Student: The target is a DUF4325 domain-containing protein from Pseudomonas.

Target sequence: MEAYTFRHTDLASRTLASRERSSLYKLLSDQDQVVIDLGDVASISESFADELFGVLVLEQGFDFVVNHVKIVNAADDVLRSIAIAMKRRRALAAA

Starting antibody Fv: VH: QVQLQQSGPRLVRPSQTLSLTCAISGDSISKTDSIWSWIRQSPSRGLEWLGRTYYLDEWRNDYAVSVKSRITVNPDTSRNQFTLQLNSVTPEDTALYYCARHYFYESGGTLRLNFYWGQGTLVTVSS VL: QSALTQPASVSGSPGQSITISCTGTSSDGKLDDYVNWYQQHPDKAPKVLLYEVSKRPSGVSSRFSGSKSGNTASLTISGLQAEDQADYHCSSYAGKDTRVFGGGTKLTVL

Computed backbone of the complex, before any changes:
């Protein structure tokens, strides 16, 4: 299983996040699971985490994302930022 | 201990702007764990979600399509409140208006939601 | 005019179980997982019973349960009690960060 990477050390652009989300949708249409390797990522902004992972949860549903998208090698603070973005969009959808 | 206290006029003339205020006590409107909403209820249309404001990297708004051209929901952090403005009202805007807080937090990996409602403000739109 | 269809009324006797349906009208014929249920007594604000189909907020009795199949969500009230007599509403995420409500169901406890 080939891991997906963003090829950036600092993830900050909503435009980049939106493009990467579109790429993930294409992979998810072909594969049951996608693995995202964040080993080279030093930082992630709230905006990037929201635009990619938050919007993914909003559009596909929380259960789908946690069952089909796996994140590996992420720094703890990067992983925490992603979890916060996912939680916020889940809450917005449920509100 | 969070309370939502509504205020605003009970009678508004057609074509005017309906303005309502929801004051928060017991917590801050600036918390990122909350979504601040307006919902109304009328006998003919039942419950209608109108819109919300919330902080997600910046203050944001979402509005129902039916009122999007006429509605504004604003946070006021200095007064710890949020407001509803509905422009160009007609008698069809007569309703009981509620403000609400949707508070969310994580417990054991599970998302938990608590909902707080104001007491409602009956607004009549008539000549 | 609501995008969610509920029966106008249901009734049951104390001790029985009843089910209230909430059916979406989306072109996909499916209702997503962001369905809430509300209880409303006369002259009171709605109270959330369930969110995300089946999750109970703190303080809500386990007599209230929820499920979803295809385009229909269901609220089940077991061990029906007189104080359950109220209006019941569903709501769902409606895309583009919006929500819609069902038309409501009046529950009468016989």
């Amino acid at each position: 299983m080939e891991a997906y990477t963003f090829r950036h050390t600092d993830l900050a652009s909503r435009t980049l996040a939106s493009r990467e989300r579109s790429s993930l949708y294409k992979l998810l249409s072909d594969q049951d699971q996608v693995v995202i390797d964040l080993g080279d990522v030093a930082s992630i902004s709230e905006s990037f985490a929201d635009e990619l992972f938050g919007v993914l949860v909003l559009e596909q549903g929380f259960d789908f994302v946690v069952n089909h998208v796996k994140i590996v090698n992420a720094a703890d603070d990067v992983l925490r930022s992603i979890a916060i973005a996912m939680k916020r969009r889940r809450a917005l959808a449920a509100a | 201990q969070v309370q939502l206290q509504q205020s605003g006029p009970r009678l508004v003339r057609p074509s005017q702007t309906l303005s309502l205020t929801c004051a928060i006590s017991g917590d801050s409107i600036s918390k990122t764990d909350s979504i601040w909403s307006w919902i109304r209820q009328s006998p003919s249309r039942g419950l209608e979600w109108l819109g919300r404001t919330y902080y997600l990297d910046e203050w944001r708004n979402d509005y129902a399509v039916s009122v999007k051209s006429r509605i504004t929901v604003n946070p006021d952090t200095s007064r710890n409140q949020f407001t509803l403005q509905l422009n160009s009202v007609t008698p069809e805007d007569t309703a009981l208006y509620y403000c609400a807080r949707h508070y969310f937090y994580e417990s054991g990996g599970t998302l938990r939601l608590n909902f707080y409602w104001g007491q409602g403000t009956l607004v009549t739109v008539s000549s | 005019q609501s995008a969610l269809t509920q029966p106008a009324s249901v009734s049951g006797s104390p001790g029985q179980s009843i089910t209230i349906s909430c059916t979406g009208t989306s072109s996909d014929g499916k209702l997503d997982d962001y369905v809430n249920w509300y209880q409303q007594h006369p002259d009171k604000a709605p109270k959330v019973l369930l969110y995300e189909v089946s999750k109970r907020p703190s303080g809500v009795s386990s007599r209230f349960s929820g499920s979803k199949s295809g385009n229909t969500a269901s609220l089940t009230i077991s061990g029906l009690q007189a104080e359950d007599q109220a209006d019941y509403h569903c709501s769902s995420y409606a895309g583009k960060d919006t929500r819609v409500f069902g038309g409501g169901t009046k529950l009468t406890v016989l």

Tutor: All structures and binding outcomes here are computed predictions, and none has been measured.

Student: Numbering each chain sequentially, the first design is heavy p.Arg52Gln/heavy p.Leu111Asn/light p.Lys55His. Arg52 hydrogen-bonds to the backbone of target Leu92, Leu111 rests against target Lys87 and Arg90, and Lys55 lies near that arginine. What's the binding verdict?

Tutor: Unfavorable: much weaker predicted binding. No reliable bound arrangement emerges, so contacts cannot show which substitution is responsible.

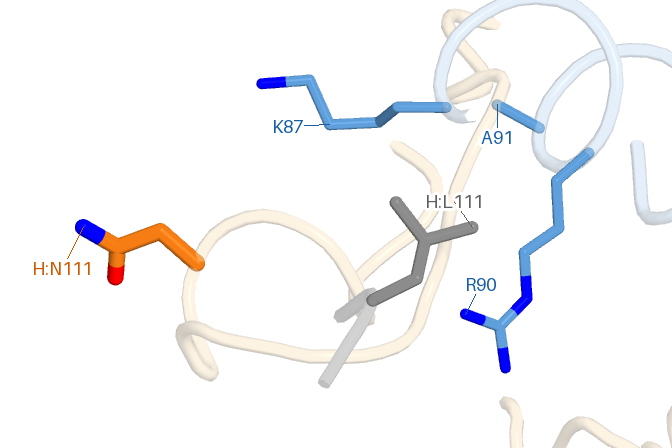
Heavy p.Leu111Asn is overlaid on the earlier pose, old side chain gray and new orange, with target Lys87, Arg90 and Ala91 in blue. The close-ups each come from a single predicted structure, whose polar contacts are dashed; the text goes by what most predictions agree on, which may be fewer bonds.

Student: Heavy Arg52 and Tyr54 both touch target Leu92. Before I order heavy p.Arg52Lys/heavy p.Tyr54Asn, does it hurt binding?

Tutor: Yes, predicted binding suffers badly, and the placement is uncertain. Lysine keeps the charge, so positive charge alone seems insufficient at this pair of positions.

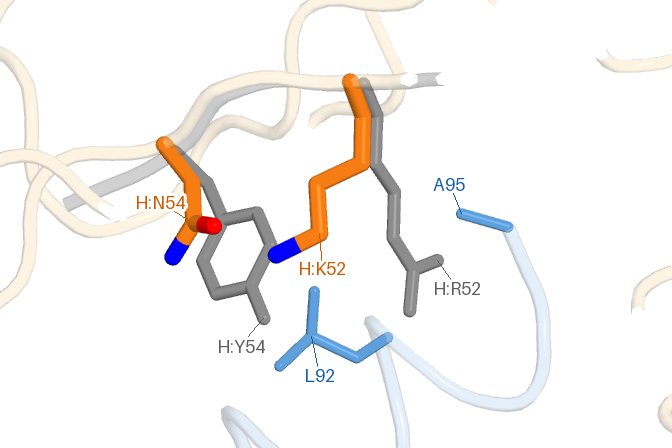
Heavy p.Arg52Lys/heavy p.Tyr54Asn is overlaid on the earlier pose beside target Leu92 and Ala95.

Student: Is heavy p.Thr32Tyr/heavy p.Tyr54Glu likely to be harmful? Thr32 hydrogen-bonds to target Arg88, while Tyr54 covers target Leu92.

Tutor: Yes, likely very harmful. The model finds no convincing complex. A carboxylate may suit leucine poorly, though the bulk added at heavy 32 could also matter.

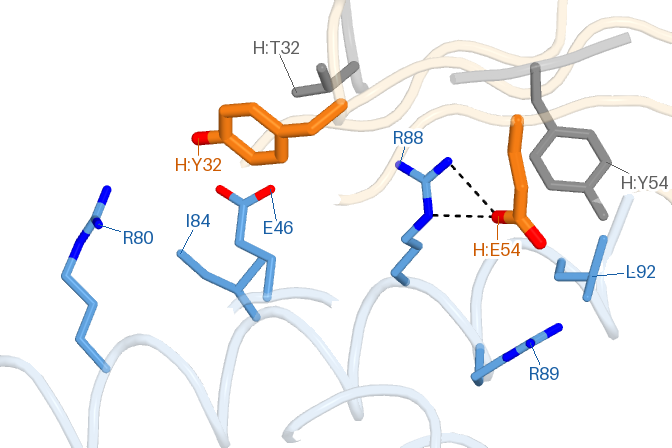
Heavy p.Thr32Tyr/heavy p.Tyr54Glu appears with target residues including Arg88 and Leu92.

Student: Is heavy p.Arg52Ala/light p.Tyr93Pro/light p.Arg99Thr likely to strengthen binding? Arg52 holds target Leu92, Tyr93 touches target Leu58 and Ala93, and Arg99 hydrogen-bonds to the target backbone at Ala93 and Ala94.

Tutor: No, it is predicted to weaken it greatly. No dependable pose remains, perhaps because both arginines' backbone bonds go at once.

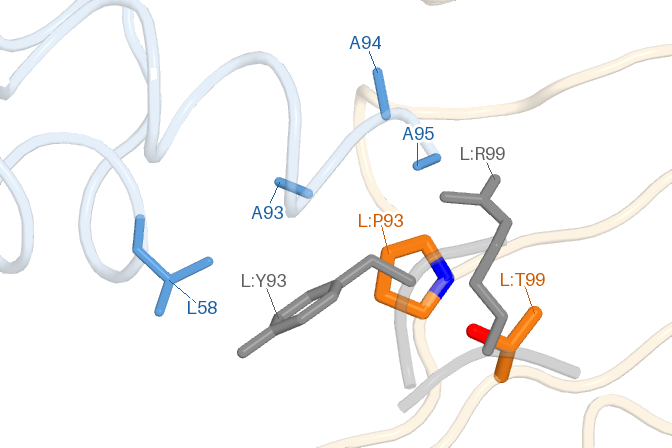
Light p.Tyr93Pro/light p.Arg99Thr is overlaid on the earlier pose near target Leu58 and Ala93 to Ala95.

Student: Is binding worse or better with heavy p.Tyr103Ser/light p.Tyr34Ser? Tyr103 has no lasting contact. Tyr34 hydrogen-bonds to the target backbone at Val57 and Phe62 and touches Gly61, Ala93 and Ala94.

Tutor: Neither; predicted binding is about unchanged. Light Ser34 touches only target Ala93, and light Arg99 gains packing against target Ala94. The tyrosine's hydrogen bonds look dispensable. The starting antibody remains our reference, the best so far.

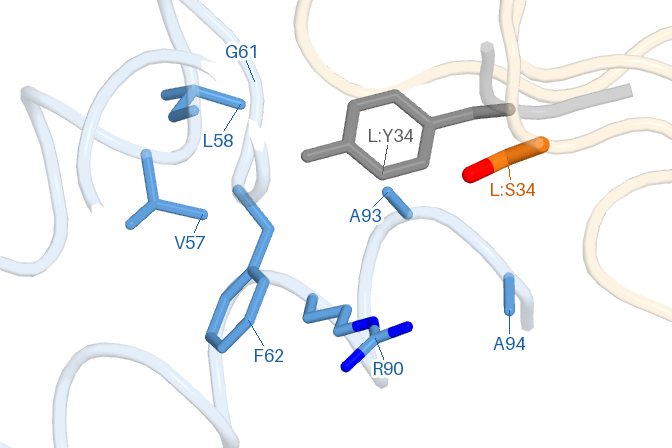
Light p.Tyr34Ser is shown with target Val57, Gly61, Phe62 and Ala93.

Student: What's the verdict on heavy p.Leu56Phe/heavy p.Phe115Trp? Leu56 leans on target Arg88, and Phe115 makes no consistent contact.

Tutor: Favorable: stronger predicted binding, making this the reference. Phe56 spans target Arg88 and Leu92, while Trp115 grazes target Ala94 and Ala95. Heavy Asp57 gains a salt bridge to Arg88, though light Arg99 loses its bond to Ala94. The ring at 56 plausibly covers the helix better, but neither substitution is tested alone.

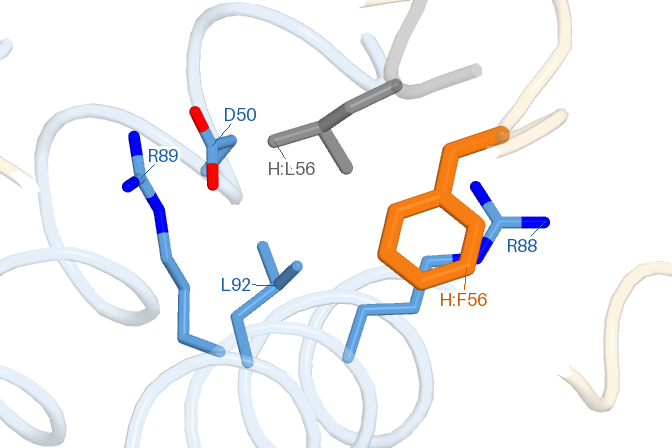
Heavy p.Leu56Phe is shown with target Arg88, Arg89 and Leu92.

Student: Heavy His102 touches target Ala95, and light Tyr34 still bonds to target Val57 and Phe62. Before heavy p.His102Val/light p.Tyr34Ser goes on the order sheet, does it hurt?

Tutor: No, it's predicted to be essentially neutral, so the reference stays. Val102 keeps the Ala95 contact, and Ser34 bonds to the target backbone at Ala93 and Ala94, possibly compensating for the lost ring.

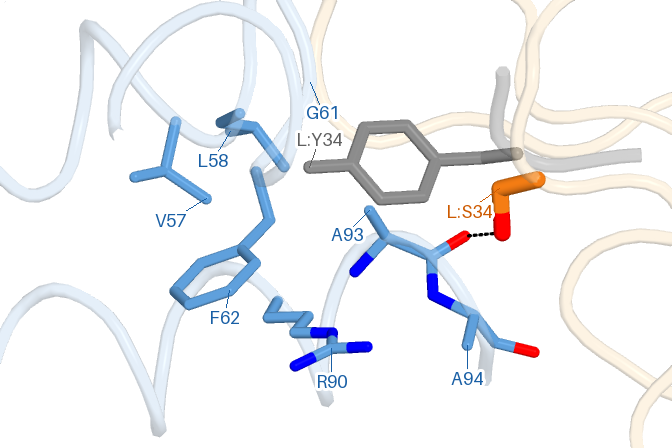
Light p.Tyr34Ser appears beside target Val57, Phe62, Ala93 and Ala94.

Student: Is heavy p.His102Phe/light p.Tyr93Arg likely to be harmful? His102 meets target Ala95, and Tyr93 meets target Leu58 and Ala93.

Tutor: No, the prediction is beneficial, and both carry forward. Phe102 covers target Ala91, Ala94 and Ala95, Arg93 keeps the tyrosine's partners, and light Lys96 reaches target Leu58. A nonpolar ring should suit those alanine methyl groups, although the arginine may contribute too.

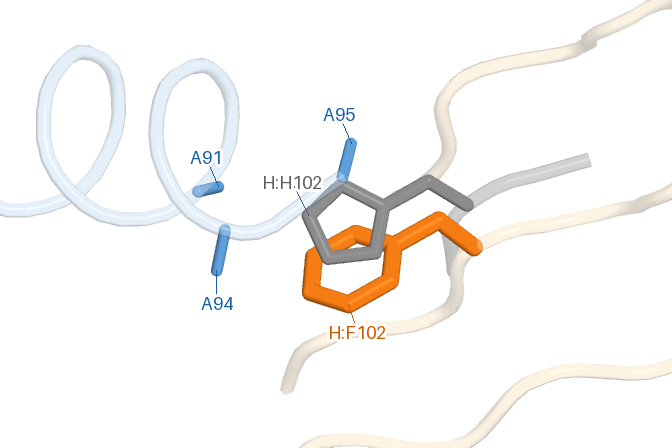
Heavy p.His102Phe is shown with target Ala91, Ala94 and Ala95.

Student: Is heavy p.Leu113Phe/light p.Asp32Gly/light p.Tyr34Phe likely to strengthen binding? Leu113 brushes target Ala94, Asp32 has no regular partner, and Tyr34 makes its two backbone bonds while touching target Leu58, Gly61 and Ala93.

Tutor: Yes, that is the prediction, and this becomes the reference. Phe113 lies against target Arg90 and Ala94. Phe34 gives up the hydrogen bonds but adds packing with target Val57 and Arg90. Gly32 stays out of contact, while light Asp33 reaches target Gly61. Broader aromatic packing may explain the joint gain.

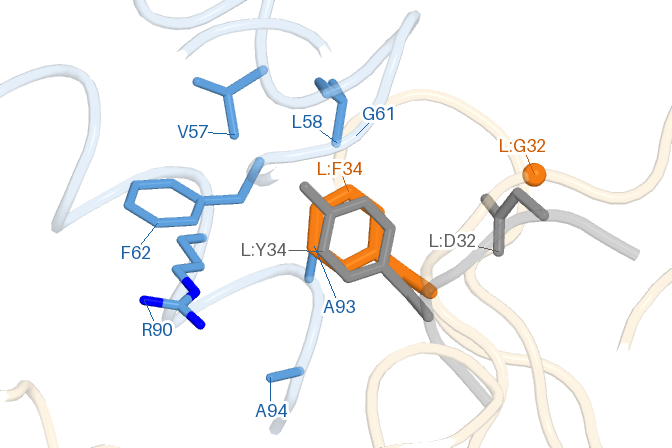
Light p.Asp32Gly/light p.Tyr34Phe appears with target Val57, Leu58, Gly61, Arg90 and Ala93.

Student: Is binding worse or better with heavy p.Phe104Tyr/light p.Glu52Gln? Phe104 rests on target Lys87 and Ala91, and Glu52 forms a salt bridge with target Arg90.

Tutor: Far worse, as modelled. Tyr104 keeps both contacts, but Gln52 lets go of the target, and heavy Asp57 loses its bridge to target Arg88. Lost charge pairing along this basic helix is a plausible cause, though the added hydroxyl cannot be cleared.

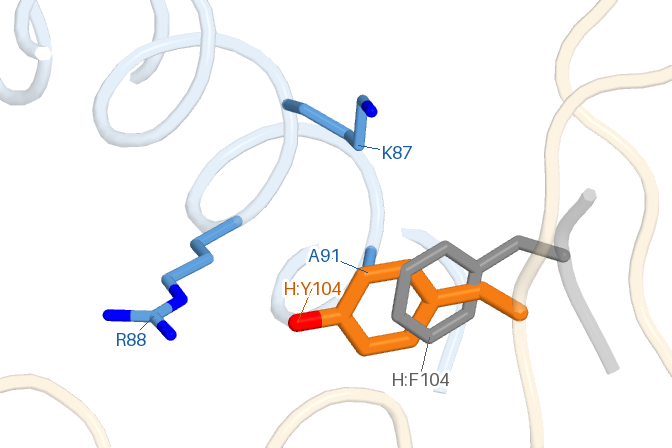
Heavy p.Phe104Tyr is shown with target Lys87, Arg88 and Ala91.

Student: What's the verdict on heavy p.Tyr54Leu/heavy p.Arg60Tyr? Tyr54 touches target Leu92, and Arg60 pairs with target Glu46 while sitting near Arg88.

Tutor: Unfavorable: weaker predicted binding. Leu54 still reaches Leu92, but Tyr60 finds no stable partner. The cost may come from the missing salt bridge, the smaller side chain at 54, or both.

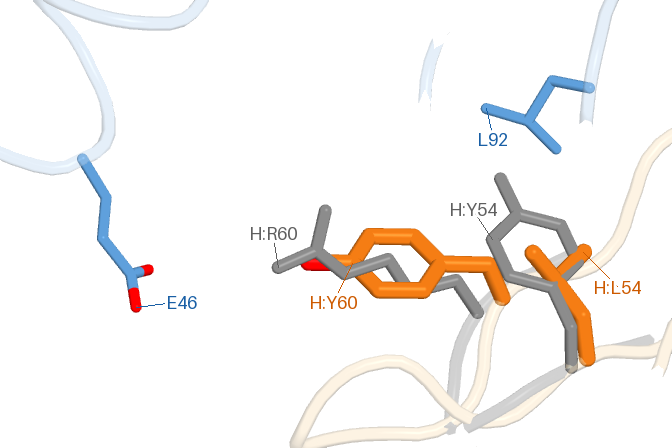
Heavy p.Tyr54Leu/heavy p.Arg60Tyr appears with target Glu46 and Leu92.

Student: Light Asp33 touches target Gly61. Light Lys96 pairs with target Glu51 and touches Leu58, near Arg14 and Arg89. Before I order light p.Asp33Asn/light p.Lys96Ser, does it hurt?

Tutor: No, it's expected to be about neutral, and it isn't kept. Asn33 adds a bond to the backbone of target Gln60, while Ser96 only skims the surface. Losing a salt bridge may be offset by that bond and by less repulsion from the arginines.

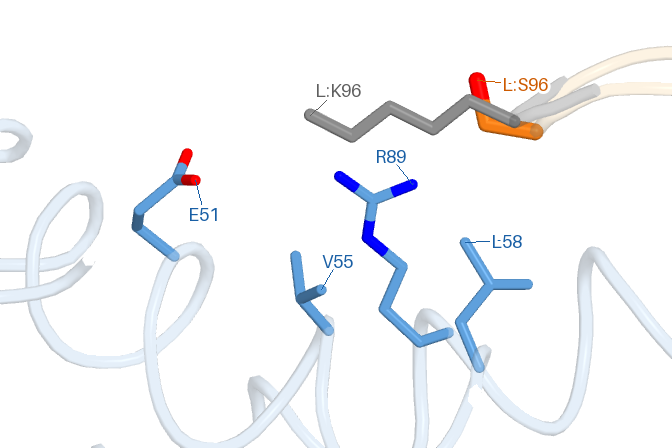
Light p.Lys96Ser is shown with target Glu51, Leu58 and Arg89.

Student: Is heavy p.Tyr54Leu/light p.Phe34Val/light p.Arg99Val likely to be harmful? Tyr54 contacts target Leu92, Phe34 spans the target helices bearing Leu58 and Arg90, and Arg99 bonds to the backbone of target Ala93.

Tutor: Yes, the predicted harm is large. Leu54 retains its contact, but Val34 reaches only target Ala93 and Ala94, and Val99 loses the hydrogen bond. The valines are probably too short to replace either interaction.

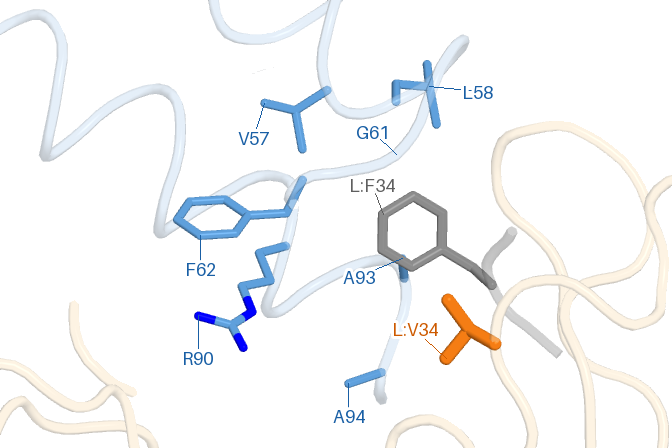
Light p.Phe34Val appears with target Val57, Leu58, Arg90, Ala93 and Ala94.

Student: Is heavy p.Tyr54Ile/heavy p.Phe102Trp likely to strengthen binding? Tyr54 sits on target Leu92, and Phe102 on target Ala91, Ala94 and Ala95.

Tutor: No, it is expected to weaken it sharply. Ile54 keeps Leu92, Trp102 loses Ala91, and heavy Phe104 leaves target Lys87. Tryptophan may be too bulky, but these modest changes don't fully explain the drop.

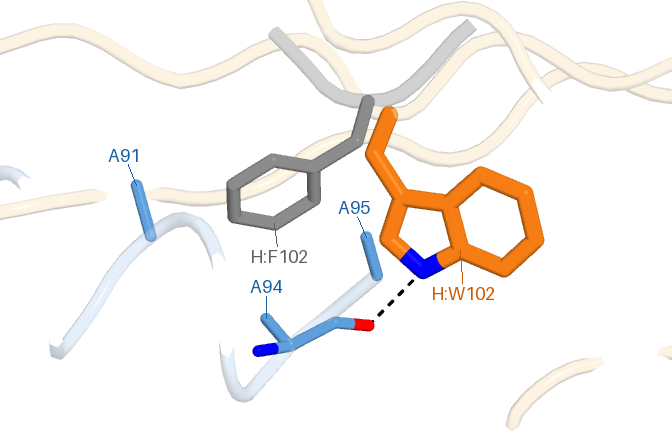
Heavy p.Phe102Trp is shown with target Ala91, Ala94 and Ala95.

Student: Is binding worse or better with heavy p.Ile35Pro/heavy p.Phe56Asn/light p.Arg99Lys? On the target, Ile35 touches Ala91, Leu92 and Ala95, Phe56 covers Arg88 and Leu92, and Arg99 bonds to Ala93.

Tutor: Worse, by prediction. Pro35 keeps only Leu92, Asn56 hydrogen-bonds to Arg88 but leaves Leu92, and Lys99 bonds to the Ala95 backbone instead. The new polar contacts apparently don't repay the lost nonpolar packing.

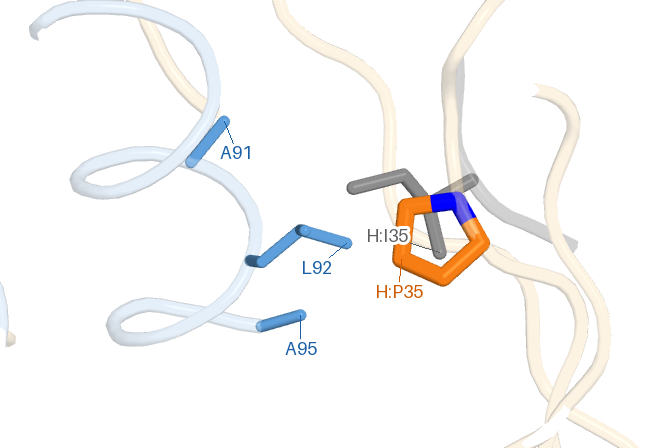
Heavy p.Ile35Pro appears with target Ala91, Leu92 and Ala95.

Student: What's the verdict on heavy p.Arg52Asn/light p.Asn36Asp? The old residues hydrogen-bond to the target backbone at Leu92 and Ala94, respectively.

Tutor: Unfavorable: far weaker predicted binding, with no trustworthy pose. Asparagine lacks arginine's reach and aspartate lacks asparagine's donor group, so both bonds might fail.

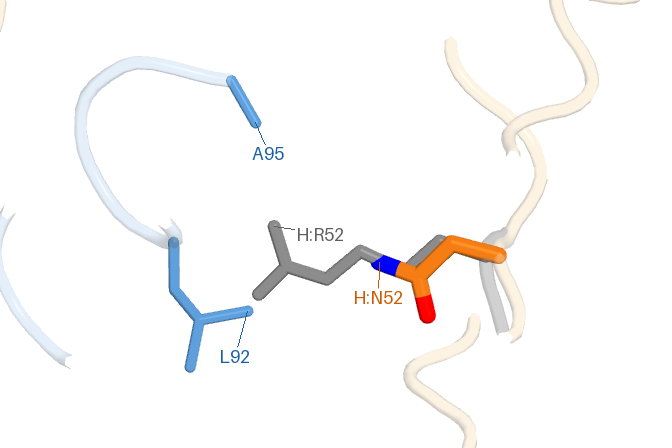
Heavy p.Arg52Asn is overlaid on the earlier pose near target Leu92 and Ala95.

Student: Heavy Phe56 covers target Arg88 and Leu92, and light Phe34 bridges the two target helices. Before I order heavy p.Phe56Leu/light p.Phe34Gly, does it hurt?

Tutor: Yes, modelled binding suffers greatly. The antibody shifts, Gly34 loses contact, and Leu56 meets target Asp50 and Arg88 but not Leu92. The two rings may together help seat the antibody.

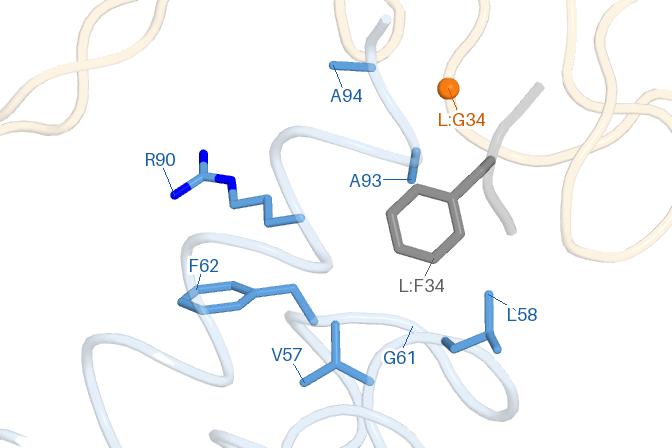
Light p.Phe34Gly is shown with target Val57, Leu58, Gly61, Arg90 and Ala93.

Student: Is heavy p.Phe102Leu/heavy p.Phe104Pro likely to be harmful? Phe102 covers target Ala91, Ala94 and Ala95, and Phe104 touches target Lys87 and Ala91.

Tutor: No, likely neutral, so the reference stands. Leu102 keeps all three alanines, while Pro104 loses contact. Heavy Phe113 picks up target Ala91 and heavy Trp115 bonds to the backbone of target Ala94, which may compensate.

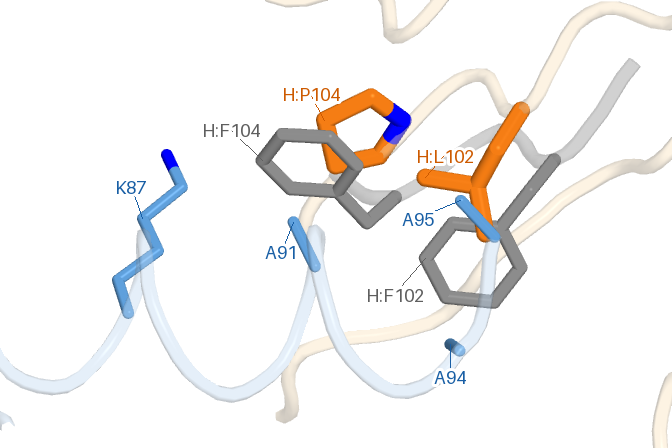
Heavy p.Phe102Leu/heavy p.Phe104Pro appears with target Lys87, Ala91, Ala94 and Ala95.

Student: Which design is best overall?

Tutor: The ninth, predicted to bind far better than the start, with a confidently modelled interface. It carries heavy p.Leu56Phe/p.His102Phe/p.Leu113Phe/p.Phe115Trp and light p.Asp32Gly/p.Tyr34Phe/p.Tyr93Arg.

Its sequence: VH: QVQLQQSGPRLVRPSQTLSLTCAISGDSISKTDSIWSWIRQSPSRGLEWLGRTYYFDEWRNDYAVSVKSRITVNPDTSRNQFTLQLNSVTPEDTALYYCARFYFYESGGTLRFNWYWGQGTLVTVSS VL: QSALTQPASVSGSPGQSITISCTGTSSDGKLGDFVNWYQQHPDKAPKVLLYEVSKRPSGVSSRFSGSKSGNTASLTISGLQAEDQADYHCSSRAGKDTRVFGGGTKLTVL

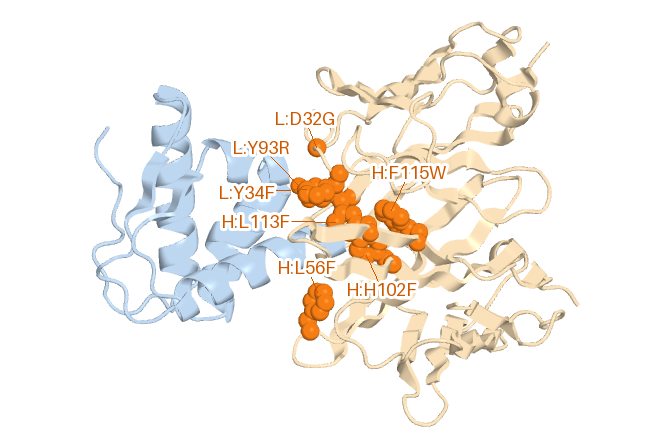
The whole final complex shows the target in pale blue, the antibody in pale orange, and side chains differing from the start as orange spheres.

Student: So what does this target want from a binder?

Tutor: The predictions favor nonpolar cover over the target's end, from Arg88 to Ala95, and the neighboring Val57 and Leu58. Phenylalanines at heavy 56, 102 and 113 and light 34 supply it, alongside heavy Ile35 and Tyr54. Leucine also appears acceptable at heavy 102, and light 34 seems not to need a hydroxyl.

They also favor keeping hydrogen-bond donors to the target backbone at heavy Arg52, light Asn36 and light Arg99. Around these, charges pair up: light Glu52 with target Arg90, heavy Asp57 with target Arg88, and heavy Arg60 with target Glu46.

Every design replacing heavy Arg52, heavy Tyr54 or light Arg99 has weaker predicted binding, as do those shrinking light Phe34, neutralizing light Glu52 or placing tryptophan at heavy 102. The substitutions always come in groups, so individual blame is an inference, but these are the changes the predictions suggest avoiding.